# Designing a minibinder against a 2TM domain-containing protein

The target is a 2TM domain-containing protein from Actinomycetes.

Target sequence: MHKSEKAMRWGLRIHLFWYVIANAAQVVLWAILTSDHFFWPLWSILGWGIGLLIHFLAIRSKFRSLARS

Starting binder: SLKIEIARAAIAATRLAKKVALSMIEEVEADKRAVEEEGEPSPEAEEEIEELEAGLAKLYPALDFLDRFESLVIRILKKLEALN

The predicted pose of the binder on its target:
Amino acid sequence: MHKSEKAMRWGLRIHLFWYVIANAAQVVLWAILTSDHFFWPLWSILGWGIGLLIHFLAIRSKFRSLARS
Amino acid sequence: SLKIEIARAAIAATRLAKKVALSMIEEVEADKRAVEEEGEPSPEAEEEIEELEAGLAKLYPALDFLDRFESLVIRILKKLEALN
Repeated sequence: MHKSEKAMRWGLRIHLFWYVIANAAQVVLWAILTSDHFFWPLWSILGWGIGLLIHFLAIRSKFRSLARS
Repeated sequence: SLKIEIARAAIAATRLAKKVALSMIEEVEADKRAVEEEGEPSPEAEEEIEELEAGLAKLYPALDFLDRFESLVIRILKKLEALN
């Protein structure tokens, strides 16, 4: 791995920041414009969340493989 | 009335998020300058600079997004207030 710990921390912080602001914006718009409709921000929350979870699990899986080899 | 309160809270929260984004930009730029000031000879330093620049490339659009969102919610708030 060639990434420094500091740069990797920044990548995670920025990704999480984007996740939060993108989904929060959608929830706000739903609440003030379409609150009588389906909670459509759910799809964004789930899609981004599943992607983050898969990435996290892939990293964890690699760690376990290395530990047992 | 509730929608008006939500919109006002969202504007305040968005302004705070813009300050956070600006703080992150300044910290990343400071980290990048610190790496640059140690000279240029190391492949590890070049990789770190590239990663920090990639972070900035994501942060500036985030600030732009927040600014656009703030403007949108302000326009919505004015419409909601006019209906009262």

All structures and binding outcomes here are computed predictions, not laboratory measurements.

## Trial 1: Thr3 and Ala66

Q: How does the binder fare with threonine in place of Lys3 and alanine in place of Leu66?

A: The predicted loss is large, so the starting design stays. In the binder's second helix, Leu66 touches target Phe17 and Ile21, whereas alanine reaches only Phe17. In its first helix, position 3 moves from target Ile32 to Ala31 as the binder shifts. Lost hydrophobic bulk at 66 is a plausible cause.

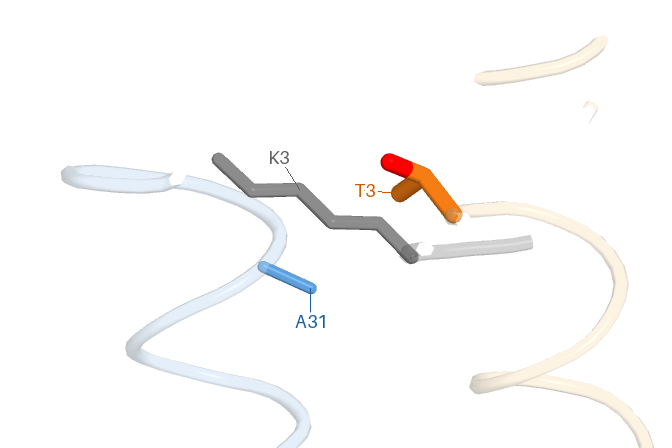
Threonine in place of Lys3 near target Ala31, with the old binder overlaid on the new pose (old side chain gray, new orange, target blue). These views use one predicted model apiece and draw its polar contacts as dashes; only those that persist from model to model count as bonds in the text.

## Trial 2: Thr3 and Glu31

Q: What about threonine in place of Lys3 with glutamate in place of Asp31?

A: Computed binding is about level, and neither swap is kept. Glutamate preserves the salt bridge to target Lys6 but loses the hydrogen bond to Trp10, while binder Glu38 pairs with target Lys3. Threonine is tolerated here, which points toward binder Ala66 in trial 1.

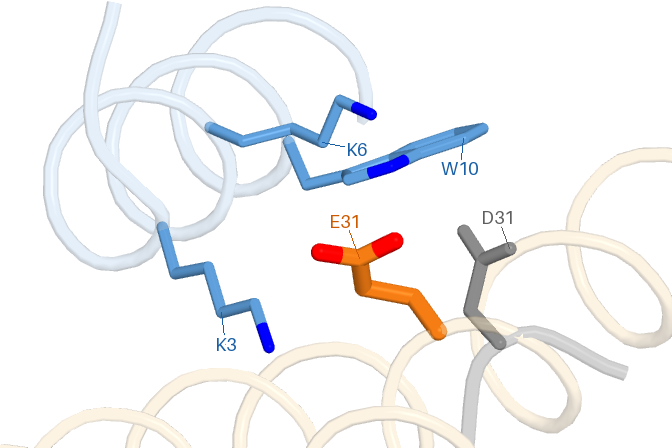
Glutamate in place of Asp31, with target Lys3, Lys6 and Trp10.

## Trial 3: Phe64 and Phe79

Q: What does phenylalanine in place of both Asp64 and Lys79 do?

A: The predicted effect is neutral, and the starting design remains. Neither position holds a lasting contact with the target before or after, so the rings apparently add no packing.

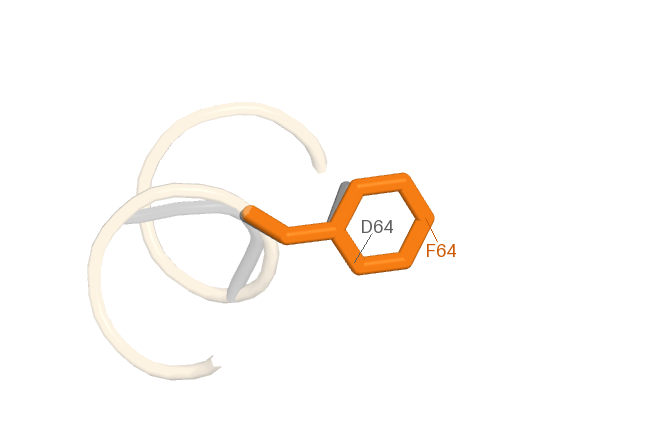
Phenylalanine in place of Asp64, with no target residue near enough to show.

## Trial 4: Asp3 and Asp10

Q: What follows from aspartate in place of both Lys3 and Ala10?

A: The pair is computed to be highly unfavorable and is dropped. The original residues lie against target Ile32 and Val28, respectively, but the variant cannot be placed reliably. Burying charges against this nonpolar patch is probably costly.

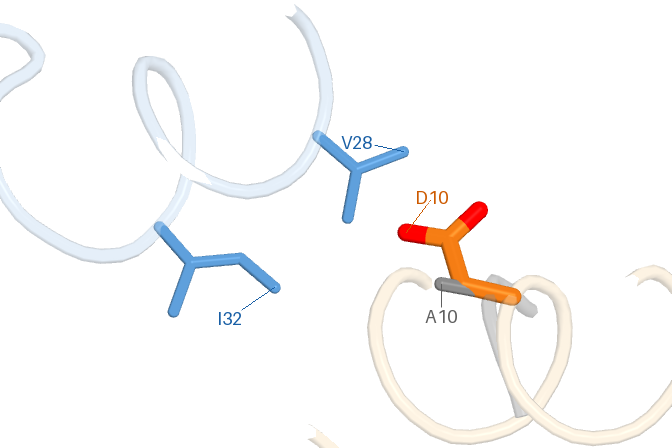
Aspartate in place of Ala10, with target Val28 and Ile32.

## Trial 5: Tyr52 and Phe58

Q: How do tyrosine in place of Leu52 and phenylalanine in place of Lys58 fare?

A: They bring a predicted gain, making this the best design so far. Binder Tyr52 keeps leucine's contact with target Trp10 and adds Ala7. Position 58 retains its backbone hydrogen bond to target Trp18 but leaves Ile14. Tyrosine's broader ring may help, though neither swap is tested alone.

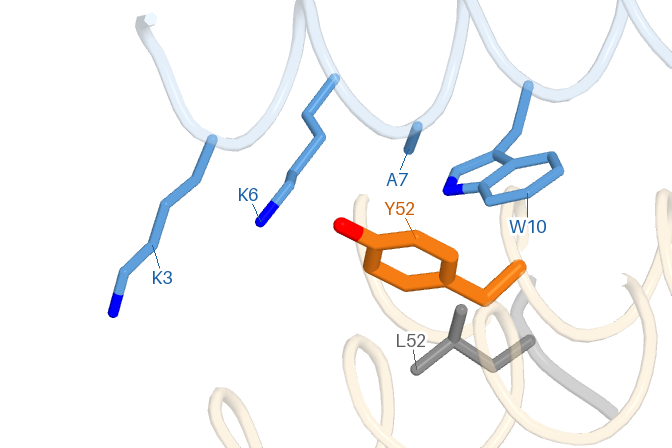
Tyrosine in place of Leu52, with target Lys3, Lys6, Ala7 and Trp10.

## Trial 6: Gln10 and Glu59

Q: What happens with glutamine in place of Ala10 and glutamate in place of Leu59?

A: Computed binding goes down sharply, and both are discarded. The old residues meet target Val28 and Ile14, respectively; the variant has no dependable bound arrangement. Both swaps put polar groups against hydrocarbon, a likely mismatch.

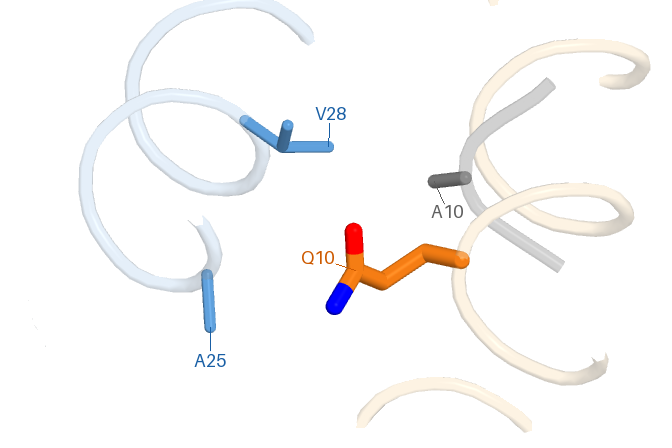
Glutamine in place of Ala10, with target Ala25 and Val28.

## Trial 7: Ala38 and Pro78

Q: What comes of alanine in place of Glu38 and proline in place of Lys78?

A: Little change is predicted, and neither is adopted. Alanine gives up the salt bridge to target Lys3, suggesting that it is dispensable. Binder position 78 engages the target with neither side chain.

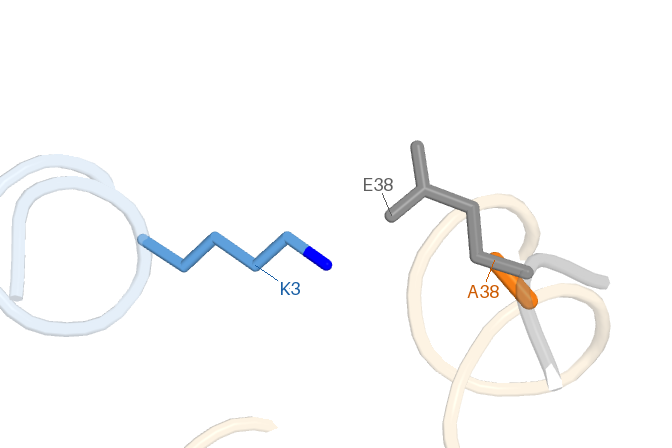
Alanine in place of Glu38, with target Lys3.

## Trial 8: Tyr55 and Gly61

Q: How about tyrosine in place of Gly55 and glycine in place of Pro61?

A: The predicted effect is positive, and this becomes the best design so far. Where glycine grazes target Ile14, tyrosine covers Ala7, Trp10, Gly11 and Ile14 and hydrogen-bonds to the Ala7 backbone. Position 61 only brushes target Trp18 either way. Binder Ala62 gains target Phe17, while binder Tyr52 loses target Trp10. The ring may fill empty space, or removing proline may relax the second helix; this trial cannot separate them.

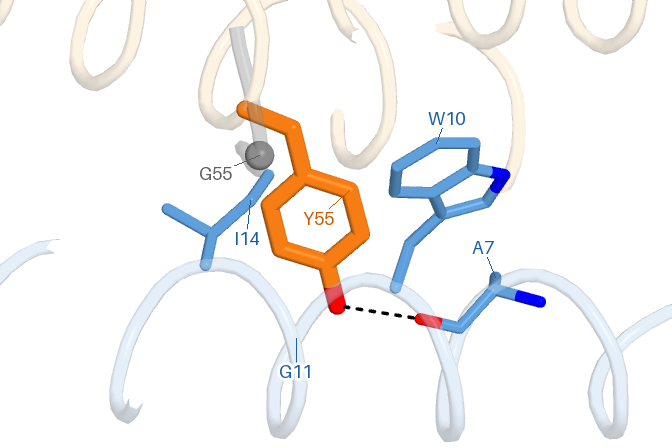
Tyrosine in place of Gly55, with target Ala7, Trp10, Gly11 and Ile14.

## Trial 9: Arg19 and Ser58

Q: What do arginine in place of Lys19 and serine in place of Phe58 do?

A: Predicted binding holds steady, and neither is retained. Binder position 19 stays off the interface. Serine gives up the ring's packing against target Ile14 and Trp18 but hydrogen-bonds to Trp18, so a ring seems optional here.

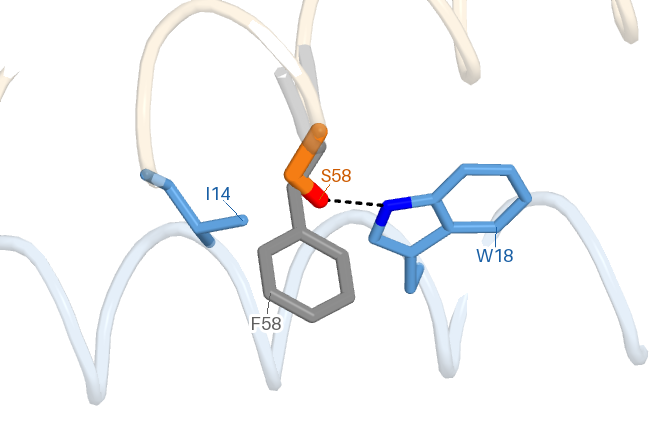
Serine in place of Phe58, with target Ile14 and Trp18.

## Trial 10: Leu10 and Leu69

Q: What results from leucine in place of both Ala10 and Phe69?

A: The variant is expected to be a weaker binder and is set aside. Position 10 still meets target Val28. Binder Phe69 spans target Ala25, Val28 and Leu29, whereas leucine reaches only Ala25, and neighboring contacts also disappear. Reduced coverage may explain the loss, though crowding at 10 remains possible.

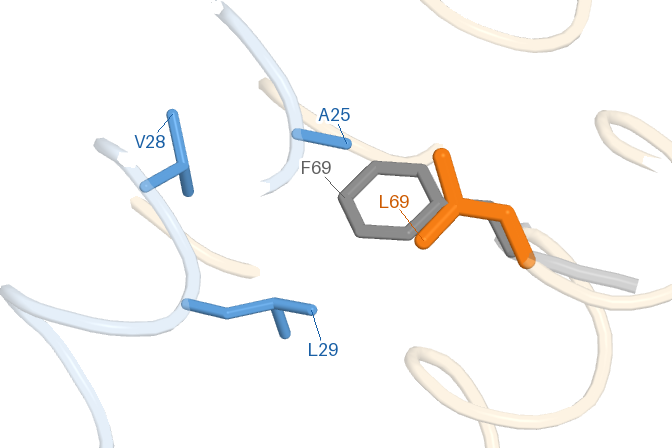
Leucine in place of Phe69, with target Ala25, Val28 and Leu29.

## Trial 11: Leu21 and His28

Q: How does the binder respond to leucine in place of Ala21 and histidine in place of its own Val28?

A: A large loss is predicted, and both are dropped. The original residues sit against target Phe17 and Trp10, respectively, while the variant's placement is uncertain. Larger side chains may not fit against those rings.

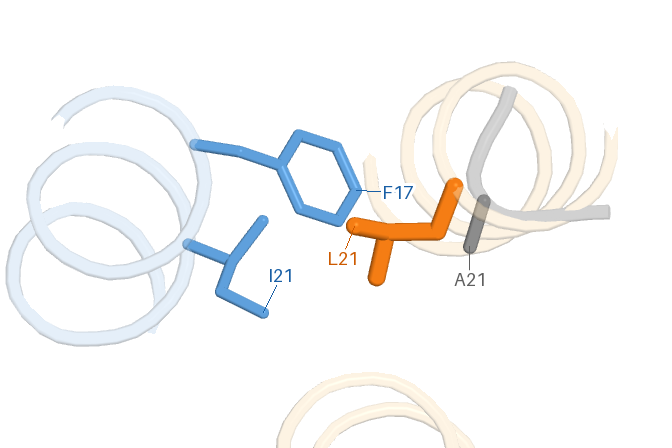
Leucine in place of Ala21, overlaid on the earlier pose, with target Phe17 and Ile21.

## Trial 12: Phe55 and Ser58

Q: What about phenylalanine in place of Tyr55 and serine in place of Phe58?

A: The pair is computed to be neutral and is not kept. Phenylalanine covers the same patch without the hydrogen bond to target Ala7, suggesting that tyrosine's hydroxyl adds little. Serine again hydrogen-bonds to target Trp18.

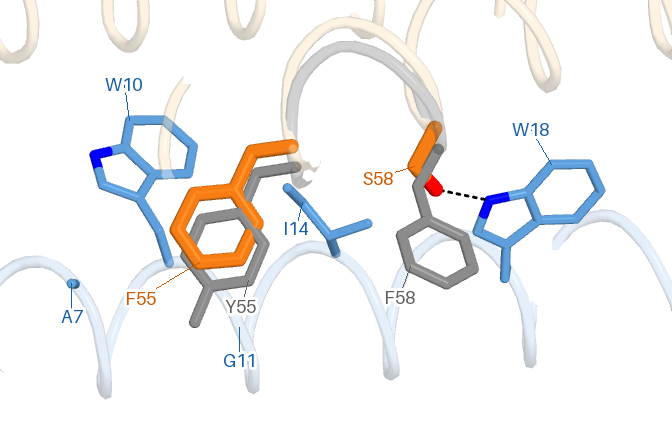
Phenylalanine in place of Tyr55 and serine in place of Phe58, with target Ala7, Trp10, Ile14 and Trp18.

## Trial 13: Pro40 and Gly55

Q: What happens with proline in place of Glu40 and glycine in place of Tyr55?

A: Computed binding hardly moves, and the best design so far stands. Position 40, in the binder's loop, makes no lasting target contact. Glycine loses nearly all of tyrosine's contacts, while binder Glu51 regains target Ala7. The contacts do not explain this tolerance, which cautions against crediting tyrosine alone for trial 8.

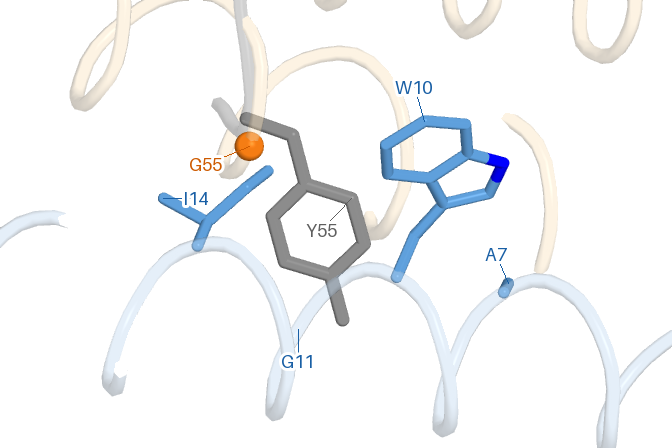
Glycine in place of Tyr55, with target Ala7, Trp10, Gly11 and Ile14.

## Trial 14: Ile24 and Phe62

Q: How do isoleucine in place of Met24 and phenylalanine in place of Ala62 fare?

A: The predicted effect is strongly negative, so neither stays. Flexible methionine reaches target Trp10, Arg13, Ile14 and Phe17; branched isoleucine keeps only the aromatic partners. Binder Phe62 adds target Ile21, but binder Phe65 loses target Ile21 and Ala22, and the hydrogen bond to target Trp18 disappears. Shorter reach, crowding or both could be responsible.

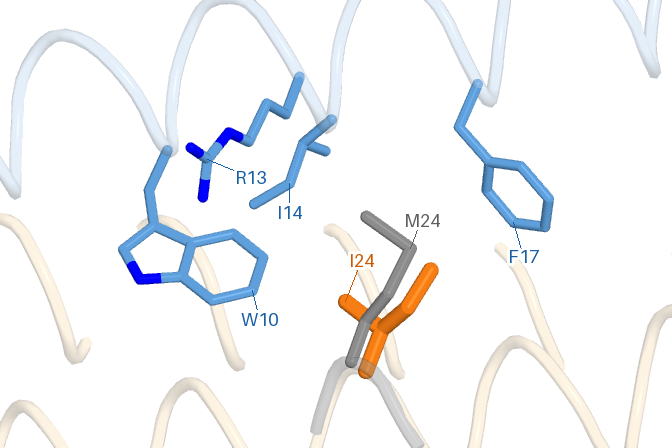
Isoleucine in place of Met24, with target Trp10, Arg13, Ile14 and Phe17.

## Trial 15: Trp59 and Val72

Q: What follows from tryptophan in place of Leu59 and valine in place of Leu72?

A: Computed binding goes down steeply, and both are discarded. Tryptophan adds target Trp10 and Phe17 to leucine's Ile14 contact, but binder Ala21 and Met24 lose contacts in that area, suggesting that it displaces them. The shorter valine also loses target Leu29.

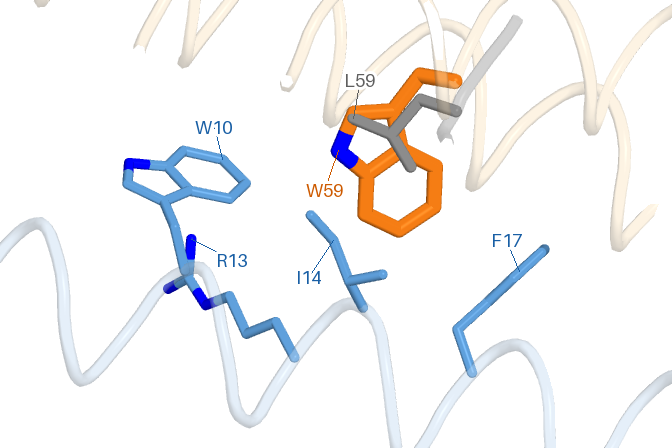
Tryptophan in place of Leu59, with target Trp10, Arg13, Ile14 and Phe17.

## Trial 16: Gln55 and Ser58

Q: What comes of glutamine in place of Tyr55 and serine in place of Phe58?

A: Predicted binding is much the same, and neither is adopted. Glutamine keeps the hydrogen bond to target Ala7 and touches Trp10 and Ile14, while serine bonds to target Trp18. Neither binder ring appears essential.

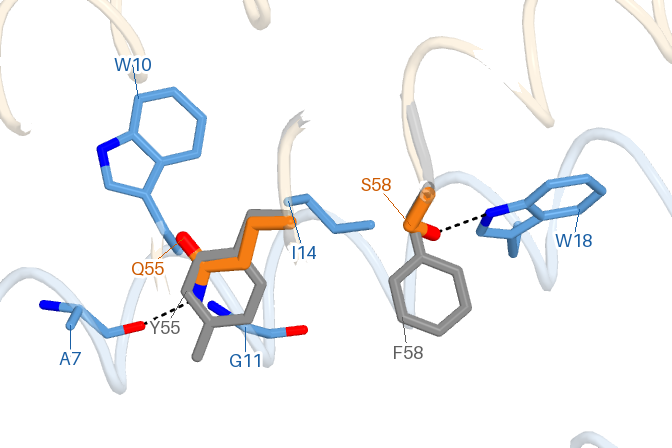
Glutamine in place of Tyr55 and serine in place of Phe58, with target Ala7, Trp10, Ile14 and Trp18.

## The final design

The best design overall comes from trial 8. It carries Tyr52, Tyr55, Phe58 and Gly61, has a confidently modelled interface, and is expected to be a stronger binder than the start.

Final binder: SLKIEIARAAIAATRLAKKVALSMIEEVEADKRAVEEEGEPSPEAEEEIEEYEAYLAFLYGALDFLDRFESLVIRILKKLEALN

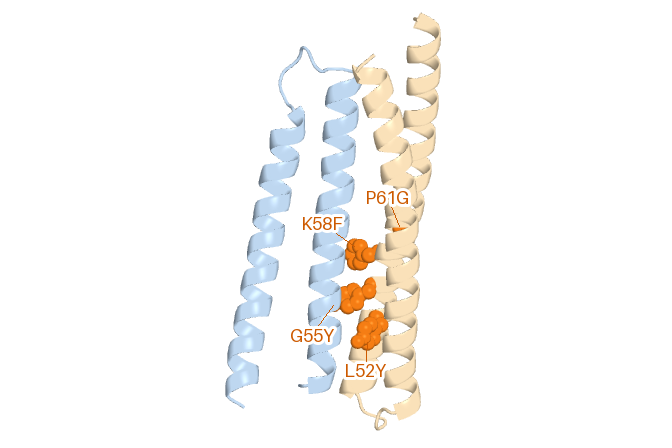
The final complex, with the target pale blue, the binder pale orange and the changed side chains as orange spheres.

## What this target wants

The predictions favor two helices fitted closely against the target's hydrophobic face, from Trp10 to Leu33. Because swaps come in pairs, individual preferences are inferences.

On the binder, they favor flexible Met24 across target Trp10 to Phe17, leucines at 59, 66 and 72, and aromatic Phe69 over target Ala25, Val28 and Leu29. Binder Phe65 also packs broadly but is never varied. Compact nonpolar residues suit binder positions 10, 21, 28 and 62. Tyr52 and Gly61 each accompany a predicted gain, while 55 and 58 accept aromatic or smaller polar residues.

The predictions argue against polar groups at binder positions 10 and 59, shortening side chains that span several target residues, and adding bulk where the helices already fit closely.